# Nanobody replacements against an archaeal PilT protein

The starting design is a 116-residue nanobody (VHH) that sits against a mostly helical surface of an archaeal PilT protein, using all three of its CDR loops. Every structure and outcome here is a computational prediction; none comes from an assay.

Target sequence: MKFIDTVTLFAGFFVDEKHHVKAKEVVAAIAEGKVRDAVYSDYVLDELLTLARAKKGAAVSNEILEEIANSEIKMEKVEQRHLSLAMELFKSYEKLSFTDCTTVALMLDLGIKEIYSFDKGFDSVAKIVRLEEL

Starting nanobody: EVQLVESGGGLVQAGGSLGLSCSASGLEIDVYRMGWYRQAPGKQREFVARIGILGNTSYADTVKGRFTISRDNAKNTVYLQMNSLKPEDTAVYYCSSSNLGGEEYWGQGTLVTVSS

Here is the predicted structure of the unmutated complex.
Amino acid sequence: MKFIDTVTLFAGFFVDEKHHVKAKEVVAAIAEGKVRDAVYSDYVLDELLTLARAKKGAAVSNEILEEIANSEIKMEKVEQRHLSLAMELFKSYEKLSFTDCTTVALMLDLGIKEIYSFDKGFDSVAKIVRLEEL
Amino acid sequence: EVQLVESGGGLVQAGGSLGLSCSASGLEIDVYRMGWYRQAPGKQREFVARIGILGNTSYADTVKGRFTISRDNAKNTVYLQMNSLKPEDTAVYYCSSSNLGGEEYWGQGTLVTVSS
């Protein structure tokens, strides 16, 4: 089971994104059925769609919603226990956004050790391995 | 210039199988929904199969369980595997692409003839 963050998903959809070339390999593996145990969260969904609306407008962001909602990628919910840990992590890990802290809390709770991400801030978290490629 | 080029069409006996390919140039299929449509003589073009950017597939009821759409983004190619073919599957098969912004591109088609 591997977690996928906002930037990896977003960059996979758009050829002009800085990380597109690497992100599209992850997205292609999902699309081709080679990766079947990928996970994101409702907080990642919020961040993804908000970013897509701001950068690409309503029509394009609605289509991204359709792609993700119909996909095999499993959405995990951020619960109160995850928020409680995320608030503590946020104070300790100054390089991580709050969404990143909820991601760490979810990963620890679910025993997920690997994340597809271009955010080197995750390298500071001892129990997490950050992947930029398959 | 964007081009979608279908190949693999031909004559096949009823009950047989045939694989179609669609090679794209001038675009990266990674960021496109890809699909297959068909048109029989004297009929309107009809939906056959579609595969989303994240791999979700959908099929016309008439082909479910017999046809499989797939994509190979590294080869910039989409496929349609057609099994248990019937004479009513005889048509020109068209590859289609659409991006998140609603732009569409179409191939010229490849003829599939299924004999009884």

Numbering is sequential along each chain and follows no antibody scheme.

The binder's Val31 (CDR1), Ile53 and Leu54 (CDR2), and Leu100 (CDR3) form a hydrophobic cluster around target Phe13. Beside it, binder Arg33 makes salt bridges to target Glu63 and Glu67, and the CDR2 backbone also hydrogen-bonds to Glu67. Elsewhere, binder Glu28 engages target His20 and Lys24, binder Asn56 rests against target Asn70, and framework Asn73 reaches target Ala28 and Glu32. This design is the first baseline, and each variant is built on and compared with the best design so far.

## V31S+R33L

Replacing Val31 with serine and Arg33 with leucine in CDR1 is predicted to diminish binding greatly. The variant cannot be placed reliably, so its contacts are unknown. Serine offers less nonpolar surface to target Phe13 and Val15, and leucine cannot form arginine's salt bridges to Glu63 and Glu67. Either loss could be responsible.

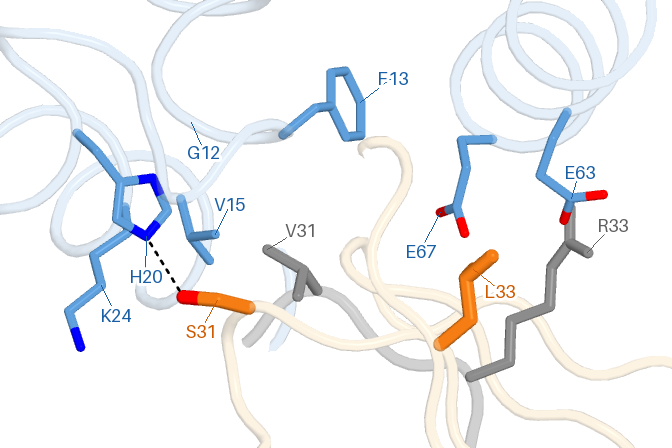
V31S+R33L near target Phe13, Val15, Glu63 and Glu67, with old side chains in gray, new ones in orange and target residues in blue. These views use one predicted model apiece and draw its polar contacts as dashes; the text counts only contacts that most of the models share.

## E28H+G55P+L100I

With E28H+G55P+L100I, one replacement in each CDR, predicted affinity decreases sharply. No dependable pose emerges. Histidine removes the negative charge facing target Lys24, proline restricts the backbone near target Ala31, and isoleucine reshapes the side chain lying against target Phe13 and Phe14. Their effects cannot be separated.

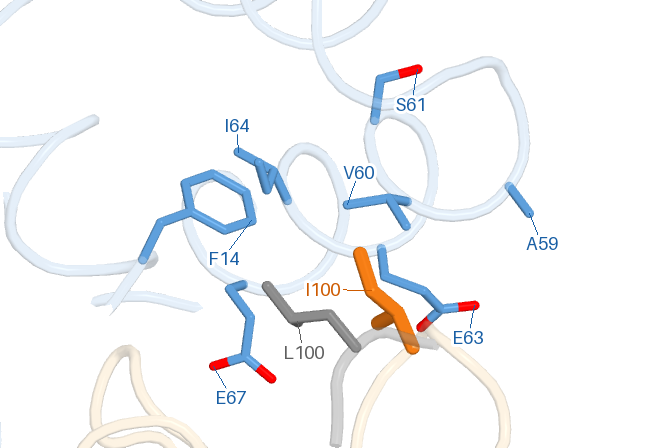
L100I, with the variant laid onto the earlier design's pose, near target Phe14, Val60, Glu63 and Ile64.

## V31I

V31I alone scores far below the baseline. In CDR1, valine fits against target Phe13 and Val15, whereas the isoleucine variant has no trustworthy placement. The starting arrangement may leave little room for an extra carbon, although no new contacts are available to confirm this.

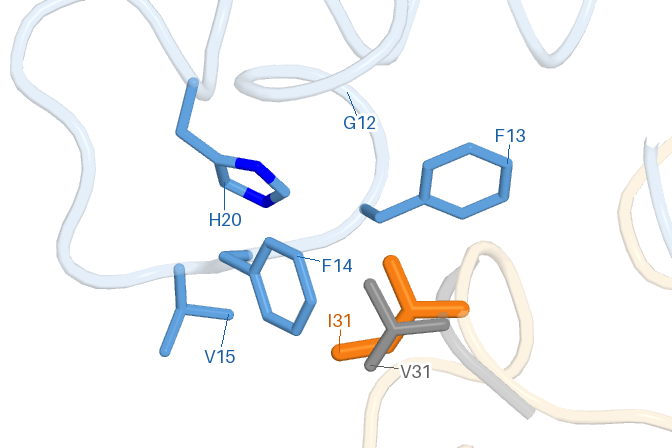
V31I beside target Gly12, Phe13, Val15 and His20.

## L54Y

L54Y in CDR2 is predicted to be very harmful. Leucine nestles among target Phe13, Val27, Glu67, Ile68 and Ser71 while its backbone hydrogen-bonds to Glu67. With tyrosine, the pose becomes uncertain. A rigid ring with a hydroxyl tip is plausibly too large for this partly hydrophobic pocket.

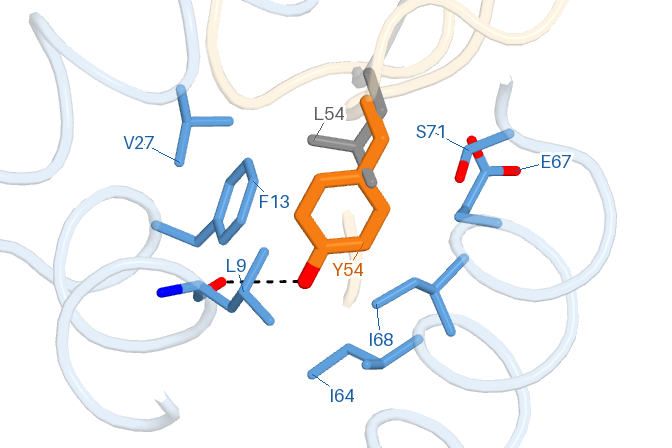
L54Y among target Phe13, Val27, Glu67, Ile68 and Ser71.

## G52L

G52L in CDR2 is predicted to be harmless, scoring about level with the baseline. Leucine lies against target Glu67, which glycine only grazes. Binder Arg33 gains a salt bridge to target Glu66 and binder Asn56 a hydrogen bond to the target's Asn70 backbone, but framework Asn73 loses its contacts with target Ala28 and Glu32. These changes may cancel out, and the replacement is not kept.

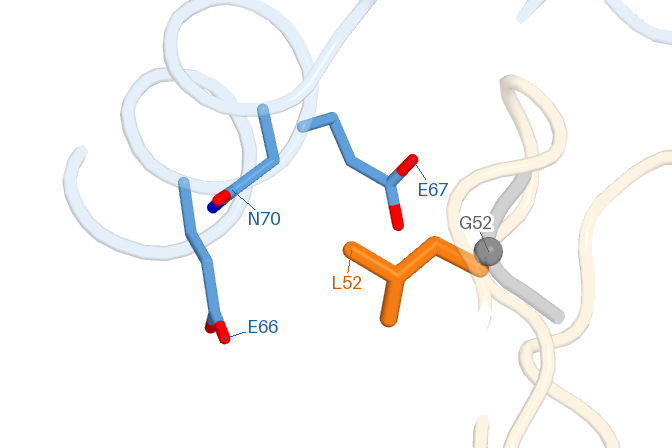
G52L beside target Glu66, Glu67 and Asn70.

## N56R

N56R makes the nanobody much less likely to bind, by the model. The original CDR2 asparagine leans on target Asn70, and the variant has no reliable pose to explain the drop. Acidic target residues nearby are evidently not enough to make arginine suitable here.

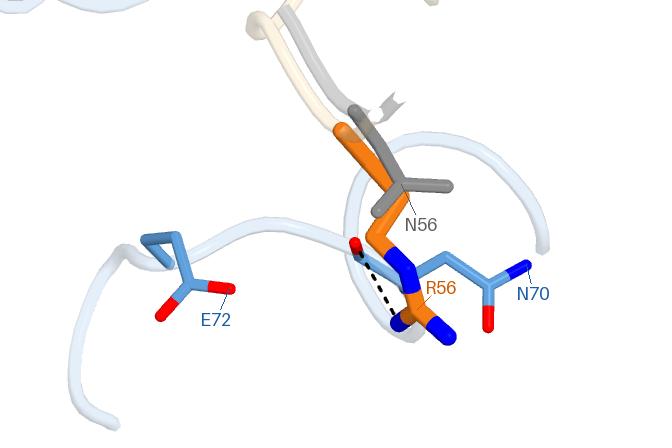
N56R near target Asn70 and Glu72.

## D30S

D30S in CDR1 is predicted to boost binding and becomes the new baseline. Aspartate only brushes target Lys24, and serine is similarly peripheral to His20 and Lys24, but binder Glu28 now settles against target His20. Removing a negative charge close to Glu28 may help the loop sit better, though the contacts explain the gain only partly.

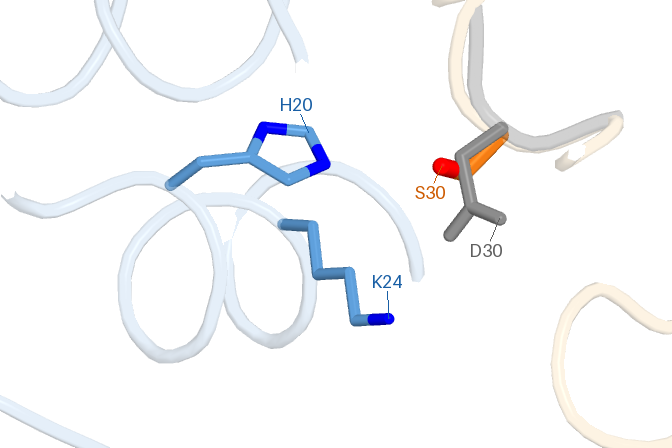
D30S near target His20 and Lys24.

## G52L+S98R

When G52L+S98R is added to D30S, predicted affinity increases, and both replacements join the baseline. Leu52 again meets target Glu67. In CDR3, Ser98 has no lasting target contact, whereas Arg98 forms a salt bridge with Glu63. Binder Arg33 trades its own bridge to Glu63 for one to target Glu66. Framework Asn73 gains a hydrogen bond to target Glu32 but leaves Ala28, and binder Glu28 loses its close fit with target His20.

The arginines now share the target's acidic patch, a plausible source of the gain. The earlier neutral result for G52L points toward Arg98, but S98R is not tested alone.

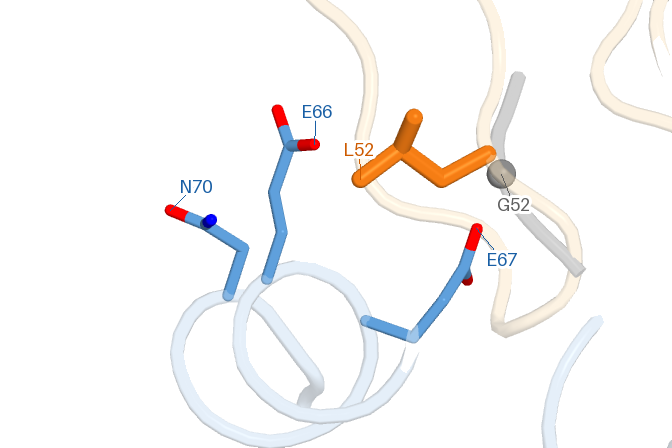
G52L with target Glu66, Glu67 and Asn70.

## I53H+N56F+G101N

I53H+N56F+G101N, spanning CDR2 and CDR3, scores far below the baseline. His53 keeps isoleucine's contacts and adds a hydrogen bond to target Glu67. Phe56 leaves target Asn70 for a largely hydrophobic patch including Val27, Ile30 and Ile73, while Asn101 loses glycine's backbone hydrogen bond to target Glu63.

The pose shifts, breaking binder Glu28's salt bridge to target Lys24. Binder Arg33 regains a bridge to Glu63 but loses its other contacts with that residue. The new contacts apparently do not repay the displacement.

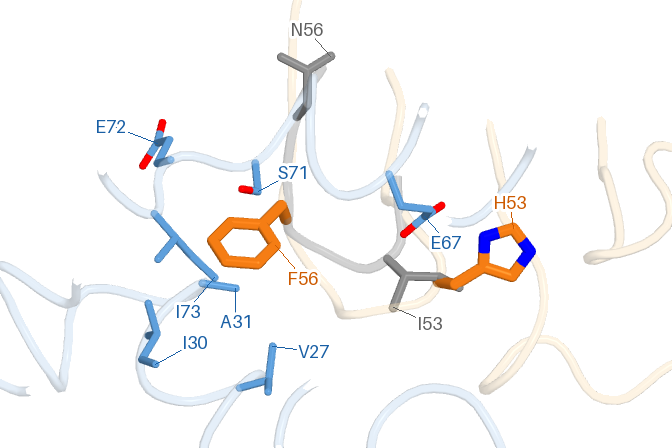
I53H+N56F near target Val27, Ile30, Ala31, Glu67 and Ile73.

## V31W+L100I

V31W+L100I is predicted to diminish binding. In this baseline, binder Val31 only skims target Gly12, Phe13 and His20, while tryptophan presses against Gly12, His20 and Lys24. In CDR3, Ile100 keeps leucine's contacts with target Phe13, Phe14 and Glu63 and adds Val60 and Ile64. Framework Asn73 loses its backbone hydrogen bond to target Glu32, but otherwise the contacts do not explain the decline.

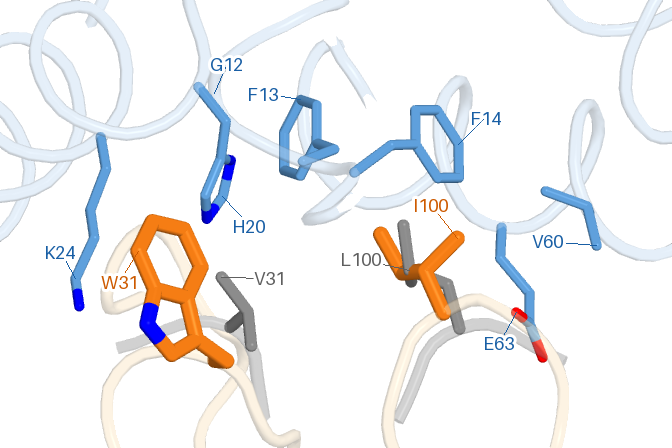
V31W+L100I among target Gly12, Phe13, Phe14, His20, Lys24 and Val60.

## R33Y

With R33Y alone, predicted affinity decreases steeply. Tyrosine still lies against target Glu63 and Glu67, but this CDR1 position loses its salt bridges to Glu66 and Glu67 and its hydrogen bond to the Glu63 backbone. Covering this acidic surface seems a poor substitute for complementing its charge.

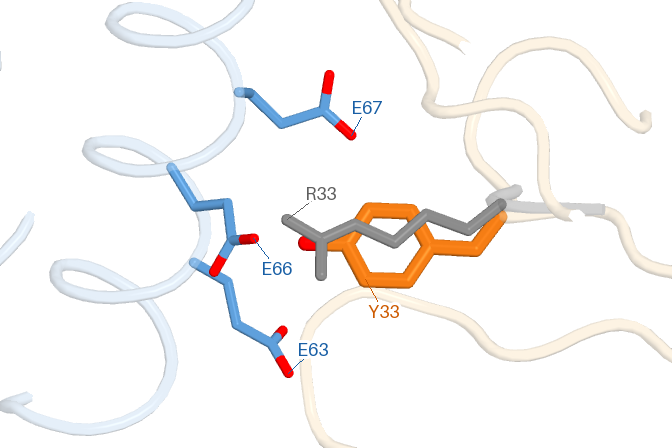
R33Y facing target Glu63, Glu66 and Glu67.

## R98P+N99Q

The CDR3 pair R98P+N99Q is predicted to be harmful. Proline gives up the salt bridge to target Glu63, and Gln99, like asparagine, makes only glancing contact there. Framework Asn73 also loses its backbone hydrogen bond to target Glu32. The result fits a useful role for Arg98, although proline might also distort the loop.

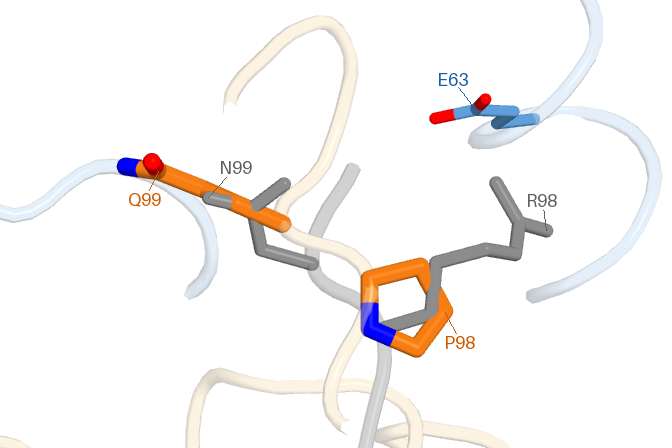
R98P+N99Q near target Glu63.

## I53H+L54W

With I53H+L54W in CDR2, the nanobody is far less likely to bind, by the model. Both original residues touch target Phe13 and hydrogen-bond through their backbones to Glu67, but the variant finds no convincing position. Together with L54Y, this suggests that large aromatics do not fit at position 54, though His53 may contribute.

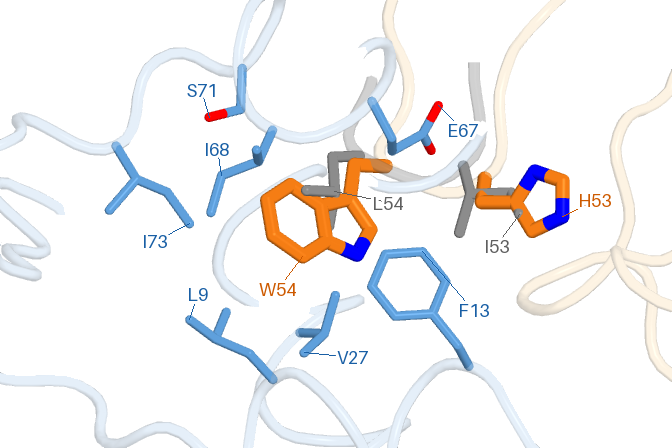
I53H+L54W among target Phe13, Val27, Glu67, Ile68 and Ser71.

## E28Q+L52K

E28Q+L52K is predicted to diminish binding severely. In CDR1, neutral Gln28 loses the salt bridge to target Lys24 and scarcely reaches it. In CDR2, Lys52 stays against target Glu67 and adds a bridge to Glu66, while binder Arg33 regains one to Glu63. More positive charge at a patch already served by arginines may be worth less than the lost Lys24 pairing, but neither replacement is isolated.

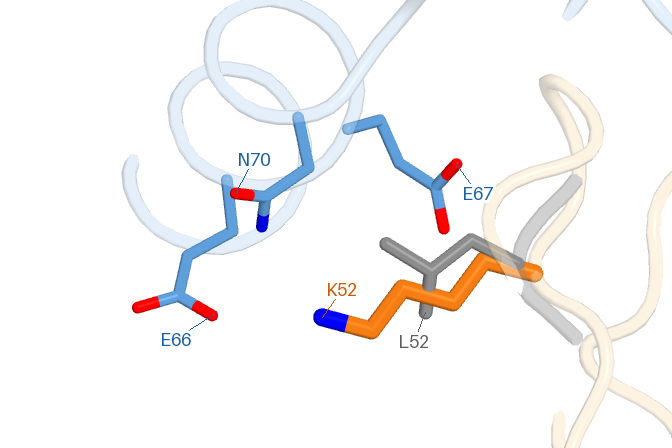
L52K beside target Glu66, Glu67 and Asn70.

## R33Y+N56Y

R33Y+N56Y scores far below the baseline. This time Tyr33 keeps the hydrogen bond to the target's Glu63 backbone, yet the salt bridges to Glu66 and Glu67 are again absent. Tyr56 touches target Asn70 without asparagine's hydrogen bond to its backbone. The missing charge, common to both R33Y variants, is the likeliest explanation.

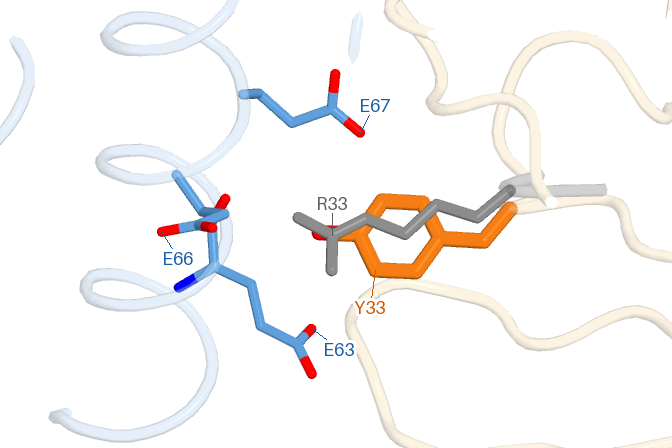
R33Y with target Glu63, Glu66 and Glu67.

## E28D+V31I+N56A

E28D+V31I+N56A is predicted to be helpful, and all three replacements enter the baseline. In CDR1, the shorter Asp28 keeps the salt bridge to target Lys24 and now also fits closely against it. Ile31 makes firm contact with target His20 and Lys24, where valine's contacts are faint. In CDR2, Ala56 stays against target Asn70 despite losing the hydrogen bond.

A snugger fit around Lys24 may explain the gain, but no single replacement can take the credit. V31I alone scores far below the starting design, so its effect appears to depend on the surrounding residues.

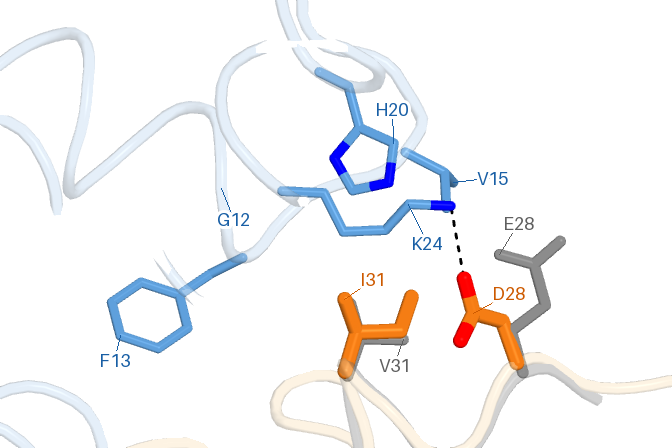
E28D+V31I near target Phe13, His20 and Lys24.

## I29V

I29V in CDR1 leaves predicted affinity about unchanged and is not carried forward. Neither isoleucine nor valine holds a persistent contact with the target, which fits the lack of effect.

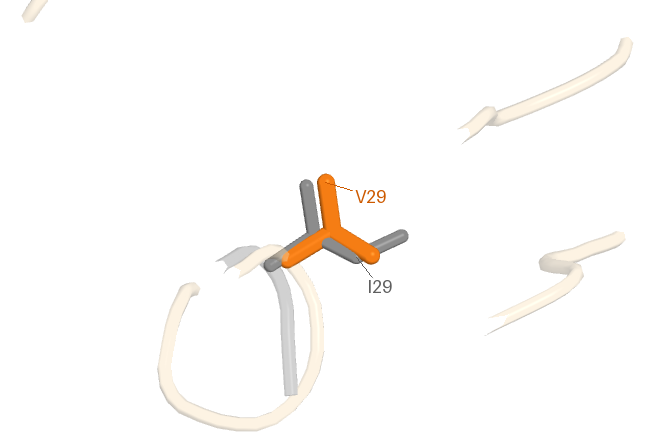
I29V, with no target residue close enough to be drawn.

## The resulting design

The best design overall carries E28D+D30S+V31I+G52L+N56A+S98R. It scores far above the starting nanobody, and its interface is predicted with confidence.

Final nanobody: EVQLVESGGGLVQAGGSLGLSCSASGLDISIYRMGWYRQAPGKQREFVARILILGATSYADTVKGRFTISRDNAKNTVYLQMNSLKPEDTAVYYCSSRNLGGEEYWGQGTLVTVSS

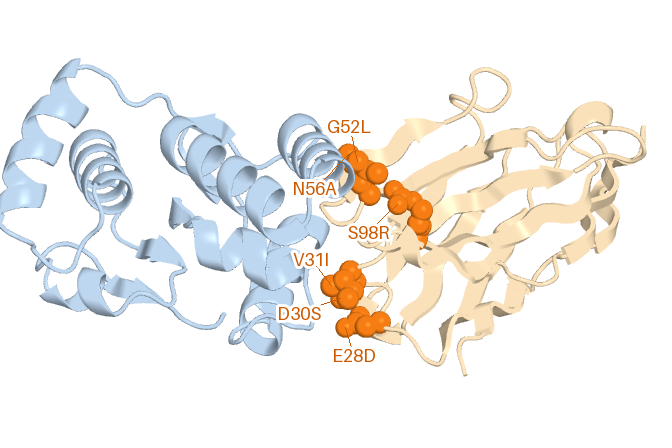
The whole final complex, with the target in pale blue, the binder in pale orange and side chains that differ from the start as orange spheres.

## What this target wants from a binder

The predictions favor positive charge facing the target's Glu63, Glu66 and Glu67. Binder Arg33 has the clearest support, and Arg98 appears to complement it by taking over the Glu63 salt bridge. Opposite target Lys24, they favor an acidic residue at binder position 28, with serine preferred to aspartate at position 30.

Around target Phe13, the favored designs keep medium-sized aliphatic side chains: binder Ile53, Leu54 and Leu100. They also preserve the CDR2 backbone hydrogen bonds to target Glu67 and the link from framework Asn73 to target Glu32. Binder Leu52 and a small residue at position 56 are accommodated, while Ile31 suits target His20 and Lys24 in the final context but is disfavored in the starting one.

The predictions argue most directly against tyrosine at binder positions 33 or 54 and arginine at 56. Aromatics at 56, tryptophan at 31 or 54, histidine at 53, isoleucine at 100 and loss of the acid at 28 also accompany lower predicted affinity, though only in combined variants. Added contacts are a poor guide when they come at the expense of established ones.